Changing a minibinder against a MarR-type protein, residue by residue

The binder covers a largely helical surface of an HTH marR-type domain-containing protein from Lactobacillaceae, where nonpolar patches lie among polar and charged side chains. The binder has 67 residues and three helices. Nothing here was made or tested: structures and binding outcomes alike are computed.

Target: MTNLGFLLMNSTKRLKGELNRALQPAGLTISQWAVLAALARSPEPLTAVAVATATGMDKVTVSGVVQRLVAKALVAETPKPGDRRARELRLTPAGQQRYVACAATADETLAAFLAPLPAADQATLTGLMQQLEGETHDNNLSTR

Starting binder: SLSSFGFLFLLIRLAHAIARLLPKKPTPPSNDFIEAFKKALYSDDDDEDDWREFGNAFQDVEKEAEQ

Predicted starting complex, target first:
Amino acid sequence: MTNLGFLLMNSTKRLKGELNRALQPAGLTISQWAVLAALARSPEPLTAVAVATATGMDKVTVSGVVQRLVAKALVAETPKPGDRRARELRLTPAGQQRYVACAATADETLAAFLAPLPAADQATLTGLMQQLEGETHDNNLSTR
Amino acid sequence: SLSSFGFLFLLIRLAHAIARLLPKKPTPPSNDFIEAFKKALYSDDDDEDDWREFGNAFQDVEKEAEQ
């Protein structure tokens, strides 16, 4: 148990450093990357609450990251149709292009980080991490 | 294959699972293992203080469990 917390910390710290280095040429941090990825994966614009849920960020962190992305013209914030108090977030065309330019490099960085593990062990690790939540809604609840 | 975004989300879920194994704390705010992990993960810089804060939060729970 004690060893798991420090193993998580050290592994995540190393992966974050490698991802930040890989994202630096595009001018993105890991948090900015996560928000762009969440928006790119969604077929619809997202509220800040939906972005927080998708990334695991708290609302204050989402607000700060979104402000920086809006300042970079990578994200647009507009009123939600039918609800003048709600705000929606979406990628701009520049944000979409930035996401596409980085996606392969980010995924290659993760692959290199996991490469010391045989492929079967990587699959096992992923499956075990997904099972540990128990509270997670399965992506395809009707198919299992 | 697993995307970088998907793996970051799984790391947060793993932190939640580990947190369930830790002793319950009477005063939650500054030593919340999950929040320290998220702060360290999503900080815009490689701030060693964020990682130290996470490590300290984990060590504090460990000391309480030994008492």

Each variant is built from and compared with the reference, the best design so far. Changes always name binder residues.

1. F9K and Y42W. Binder F9 rests on target A54 and T55, while Y42 touches target S31, A34 and M57 and hydrogen-bonds to the T55 backbone. The predicted hold on the target is stronger, and this variant becomes the reference. W42 gives up the hydrogen bond but adds target I30, whereas K9 only grazes A54. The larger ring may fill this site better, though neither change is tried alone.

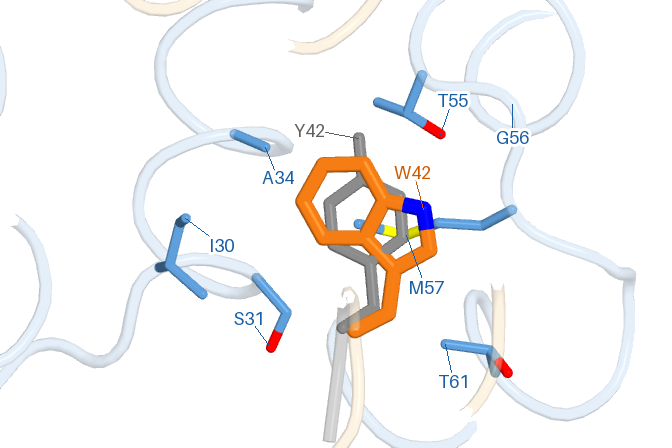
Y42W near target I30, S31, A34 and M57, with the old side chain gray, the new one orange and target residues blue. Throughout, dashed lines are the polar contacts of just the one model drawn; only those that persist from model to model count as bonds in the text.

2. F5L and R13S. Binder F5 lies against target W33, A34, A37, A38, R41 and T55, and R13 against target E133. Computed binding comes out stronger, so both changes carry forward. L5 keeps the alanines and T55, and S13 hydrogen-bonds to E133. Leucine may suit the alanine-lined surface, or the gain may come from the new bond.

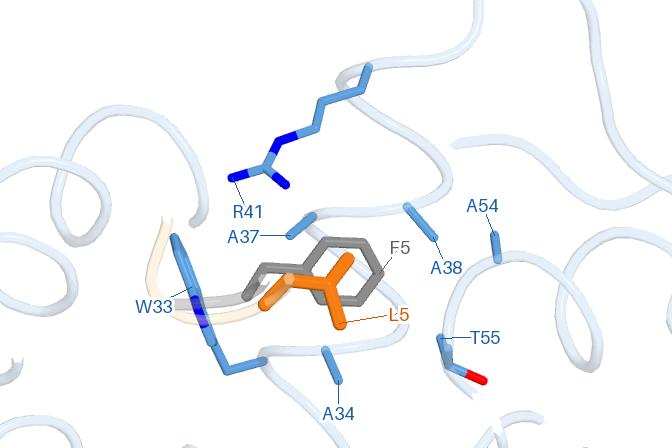
F5L beside target W33, A34, A37, A38, R41 and T55.

3. P23L and F58W. Binder P23 has no lasting target contact, and F58 covers target T2, G5 and F6. Predicted binding improves, and both changes are kept. L23 also stays off the target, while W58 retains G5 and F6 and hydrogen-bonds to target N3. Tryptophan's ring NH allows a bond that phenylalanine cannot make, though replacing proline could also steady the first helix.

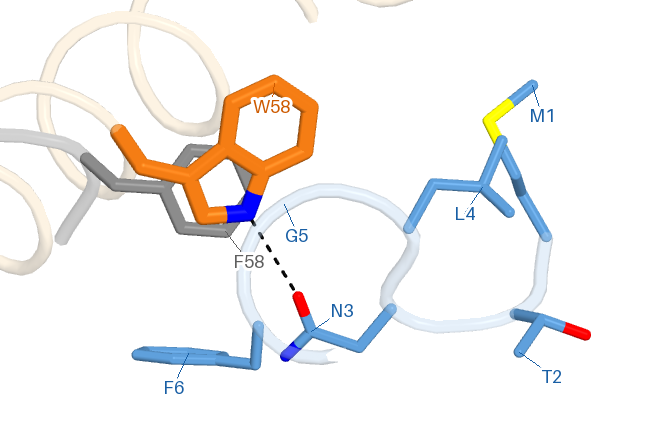
F58W beside target N3, G5 and F6.

4. L10F. Binder L10 touches target M129 and Q130. The variant is modelled as an improved binder and becomes the reference. F10 contacts target L125, M129 and L132, and binder L14 now reaches L132 too. The broader ring probably helps by covering more of this nonpolar patch.

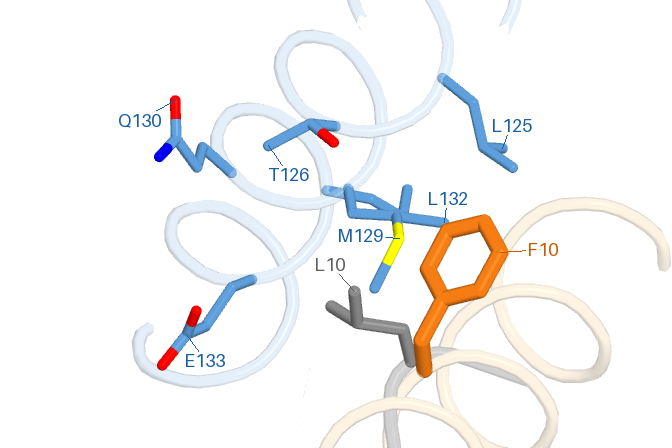
L10F beside target L125, M129, Q130 and L132.

5. I18N and E35D. Binder I18 sits on target L4 and L8, and E35 lies near the like-charged target D58. With these changes installed, the binder is expected to be inferior, so the reference stands. D35 has no lasting contact, and N18 keeps only L4. Putting a polar amide against leucines may cost more than easing the repulsion gains.

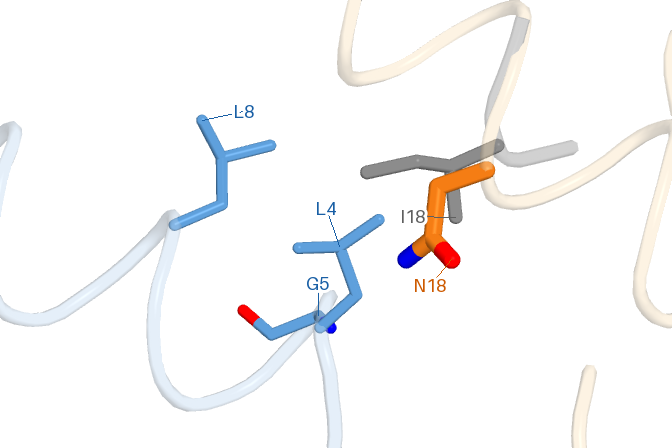
I18N beside target L4 and L8.

6. L14V and W42N. Binder L14 touches target L8 and L132, while W42 spans target I30, S31, A34, M57 and T61. The predicted hold is much weaker, and both changes are dropped. V14 scarcely reaches L8, and N42 keeps only M57. Both side chains shrink, and losing tryptophan's broad coverage is plausibly the greater cost.

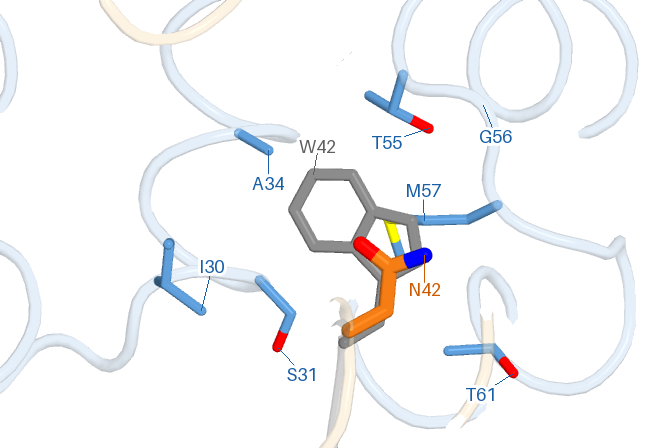
W42N beside target I30, S31, A34, M57 and T61.

7. F7K and D44I. Binder F7 nestles among target L15, L110, L114, L125 and M129. D44 hydrogen-bonds to target T29 and S31 and forms a salt bridge with R68. Computed binding comes out far weaker, and the variant is discarded. The binder shifts on the target, K7 contacts L110, A111 and L114, and I44 merely touches T29. A charge in a nonpolar pocket and the loss of a polar network could each be responsible.

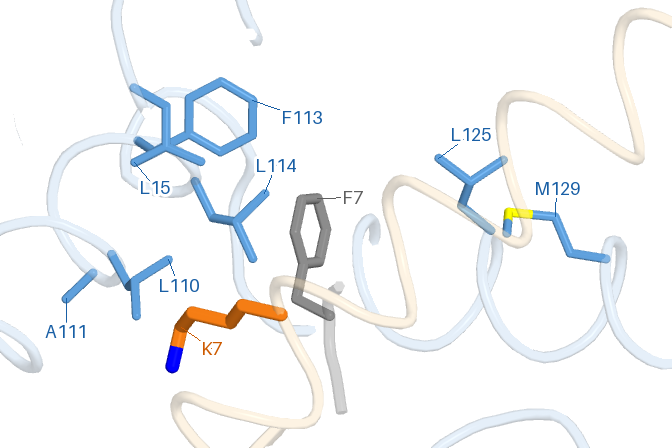
F7K among target L15, L110, A111, L114, L125 and M129.

8. L2N and E48W. Binder L2 touches target T126 and M129, and E48 forms a salt bridge with target K13. Predicted binding is impaired, so neither change is kept. N2 hydrogen-bonds to T126 and still touches M129, while W48 leans on K13 without a charge to pair with it. The new contacts may not repay the lost salt bridge.

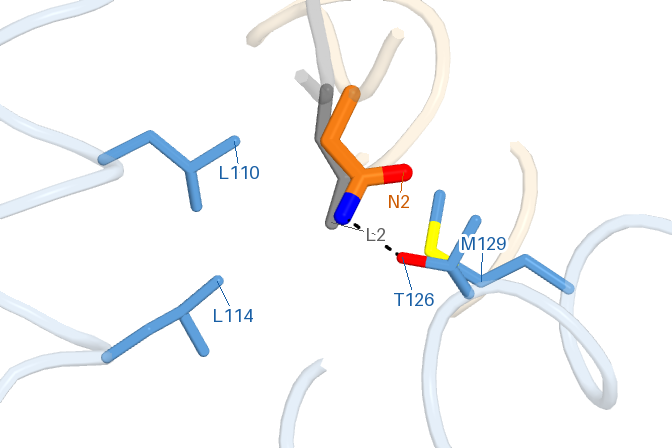
L2N beside target T126 and M129.

9. L14Y. Binder L14 contacts target L8 and L132. The variant is modelled as roughly equivalent to the reference, which stays in place. Y14 keeps L8 but not L132, and binder L11 also picks up target L8. The position seems to accept a ring without profiting from it.

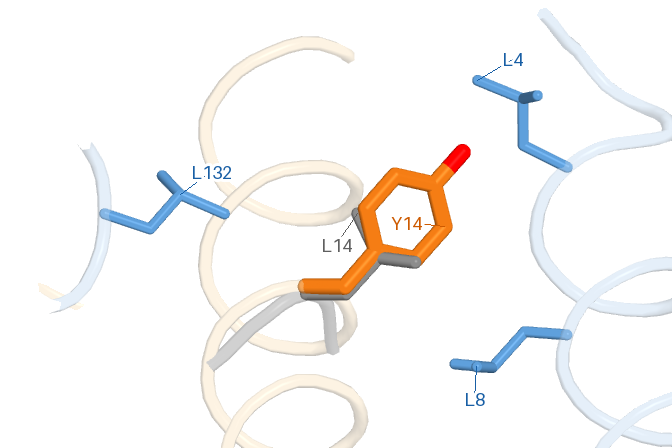
Close to target L4, L8 and L132, the L14Y change.

10. L2M and S4R. Binder L2 rests on target T126 and M129. S4 fits against target A106 and hydrogen-bonds to W33 and, through the backbone, to D107. With these changes, the binder is expected to be far inferior, and both are dropped. M2 keeps the same partners, while R4 gains a salt bridge with D107 and a hydrogen bond to target Y99. These contacts do not explain the loss, although arginine may be too bulky here, and binder W58 loses its bond to target N3.

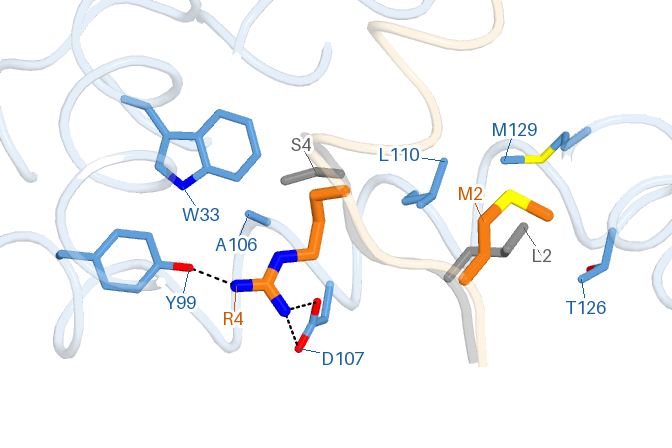
S4R and L2M near target W33, Y99, A106, D107, T126 and M129.

11. K38H and L41W. Binder K38 brushes target G56, and L41 makes a backbone hydrogen bond to target K16. The predicted hold is much weaker, leaving the reference as it is. H38 makes only slight contact, while W41 keeps the bond and presses on target T12, L15, K16 and I30. Binder L8 and K9 lose contacts, so the large ring may be crowding the interface. More contact need not mean a better fit.

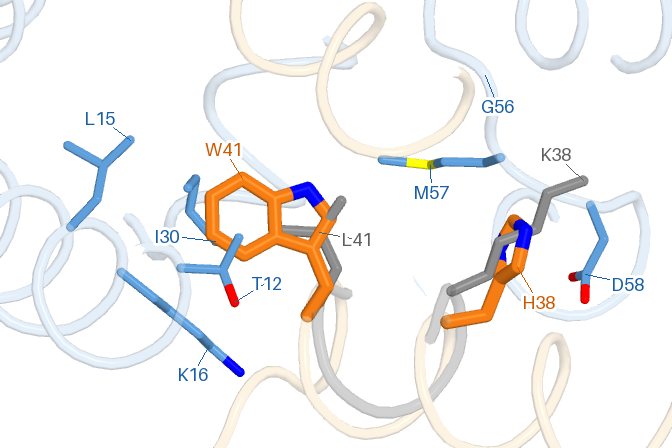
L41W and K38H near target T12, L15, K16, I30, G56 and D58.

12. F54H and W58T. Binder F54 touches target M9, while W58 covers target N3, G5 and F6 and hydrogen-bonds to N3. Computed binding comes out far weaker, and the pair is rejected. Neither new residue keeps a lasting contact, and binder E48 and W51 lose interactions too. The third helix probably relies on large rings to grip the target.

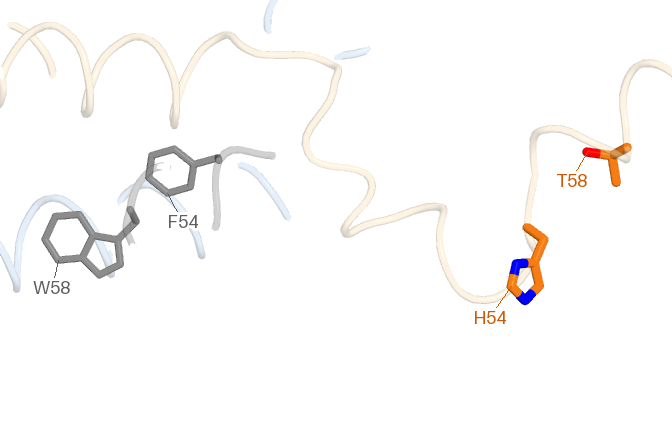
W58T and F54H, with the old binder laid onto the new pose and no target residue close enough to draw.

13. F7Q and R20E. Binder F7 occupies the pocket of target L15, L110, L114, L125 and M129, while R20 has no lasting contact. Predicted binding is severely impaired, so both changes are dropped. Q7 retains only L110, and E20 stays off the target. As with lysine, a polar side chain appears to suit this pocket poorly, though the charge reversal may contribute.

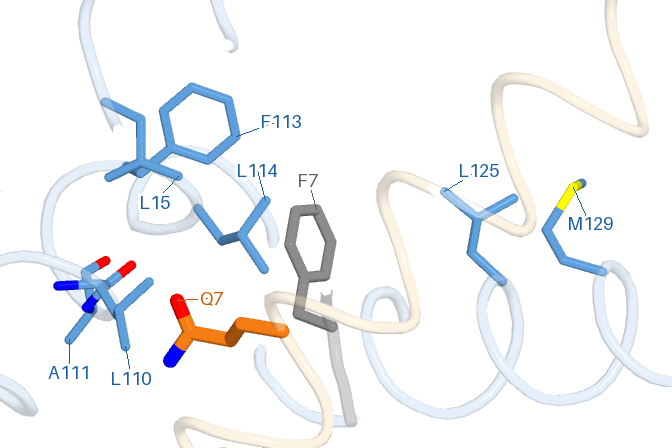
F7Q among target L15, L110, L114, L125 and M129.

14. L11P and I18Y. Binder L11 rests on target T12, and I18 on target L4 and L8. The variant is modelled as a badly compromised binder and is set aside. P11 only skims target L8 and T12, and Y18 loses L8. Proline lacks the backbone NH that a helix needs and may distort this one, which would fit binder S4 losing contacts with target A106 and D107.

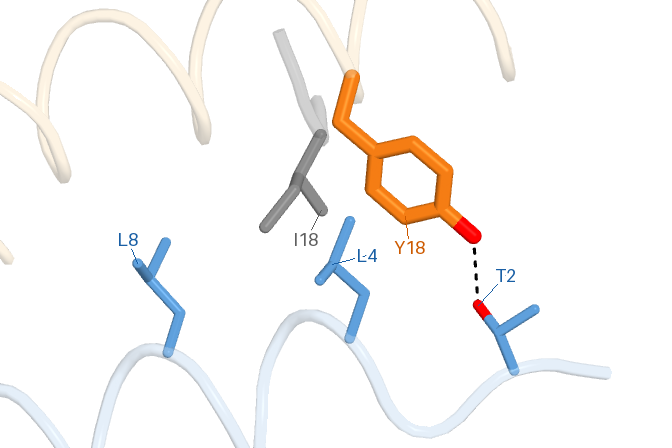
I18Y beside target T2, L4 and L8.

15. P28K. Binder P28, in the second helix, makes no lasting target contact. With lysine installed, the binder is expected to be superior, and it becomes the reference. K28 also stays clear of the target. Binder K38 gains a hydrogen bond to the backbone of target G56, while L14 loses target L132. The contacts offer no clear explanation, so the effect may be indirect.

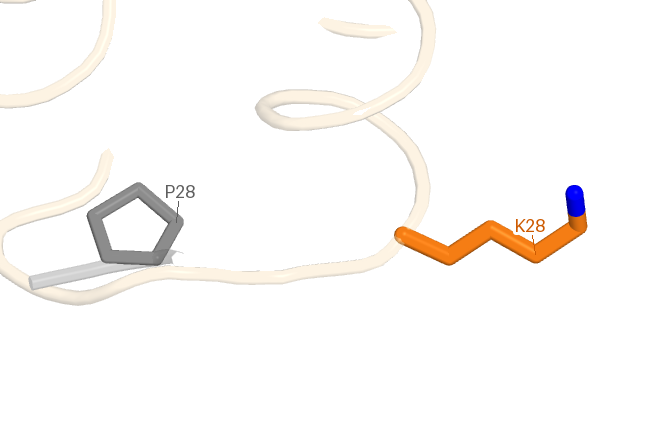
P28K, with the old binder laid onto the new pose and no target residue near enough to draw.

16. S3R and I18L. Binder S3 grazes target D107 and L110, and I18 lies on target L4 and L8. The predicted hold is weaker, and neither change is kept. R3 still makes only glancing contact, and L18 loses target L8, as asparagine and tyrosine did. Isoleucine's branched shape may matter, although position 18 is never changed alone.

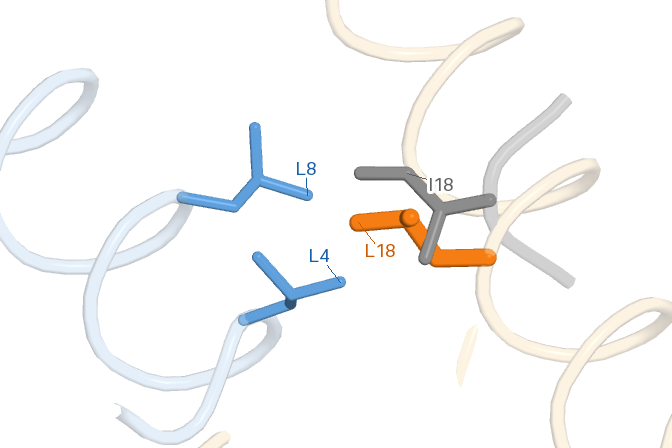
I18L beside target L4 and L8.

The best design overall is variant 15, predicted to bind far better than the start. It carries F5L, F9K, L10F, R13S, P23L, P28K, Y42W and F58W.

Final binder: SLSSLGFLKFLISLAHAIARLLLKKPTKPSNDFIEAFKKALWSDDDDEDDWREFGNAWQDVEKEAEQ

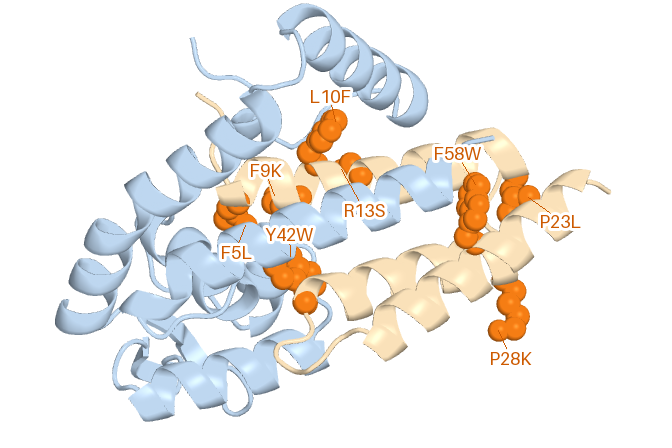
The final complex, with the target pale blue, the binder pale orange and side chains that differ from the start as orange spheres.

The predictions favor nonpolar side chains along the binder's first helix: leucine at 5 on target A34, A37 and A38, phenylalanine at 7 among target L15, L110 and L114, phenylalanine at 10 on target L125 and M129, and isoleucine at 18 on target L4 and L8. They also favor large rings elsewhere, with binder W42 between target I30 and M57, and binder F54 and W58 over the target's N-terminal region. The preferred polar contacts pair a small binder S4 with target D107, binder D44 with target T29, S31 and R68, and binder E48 with target K13.

The predictions disfavor polar residues at binder position 7, smaller side chains at 42 and 58, proline at 11, and extra bulk at 4 or 41. Most of these preferences are inferred from paired changes, and only the gains from L10F and P28K are isolated.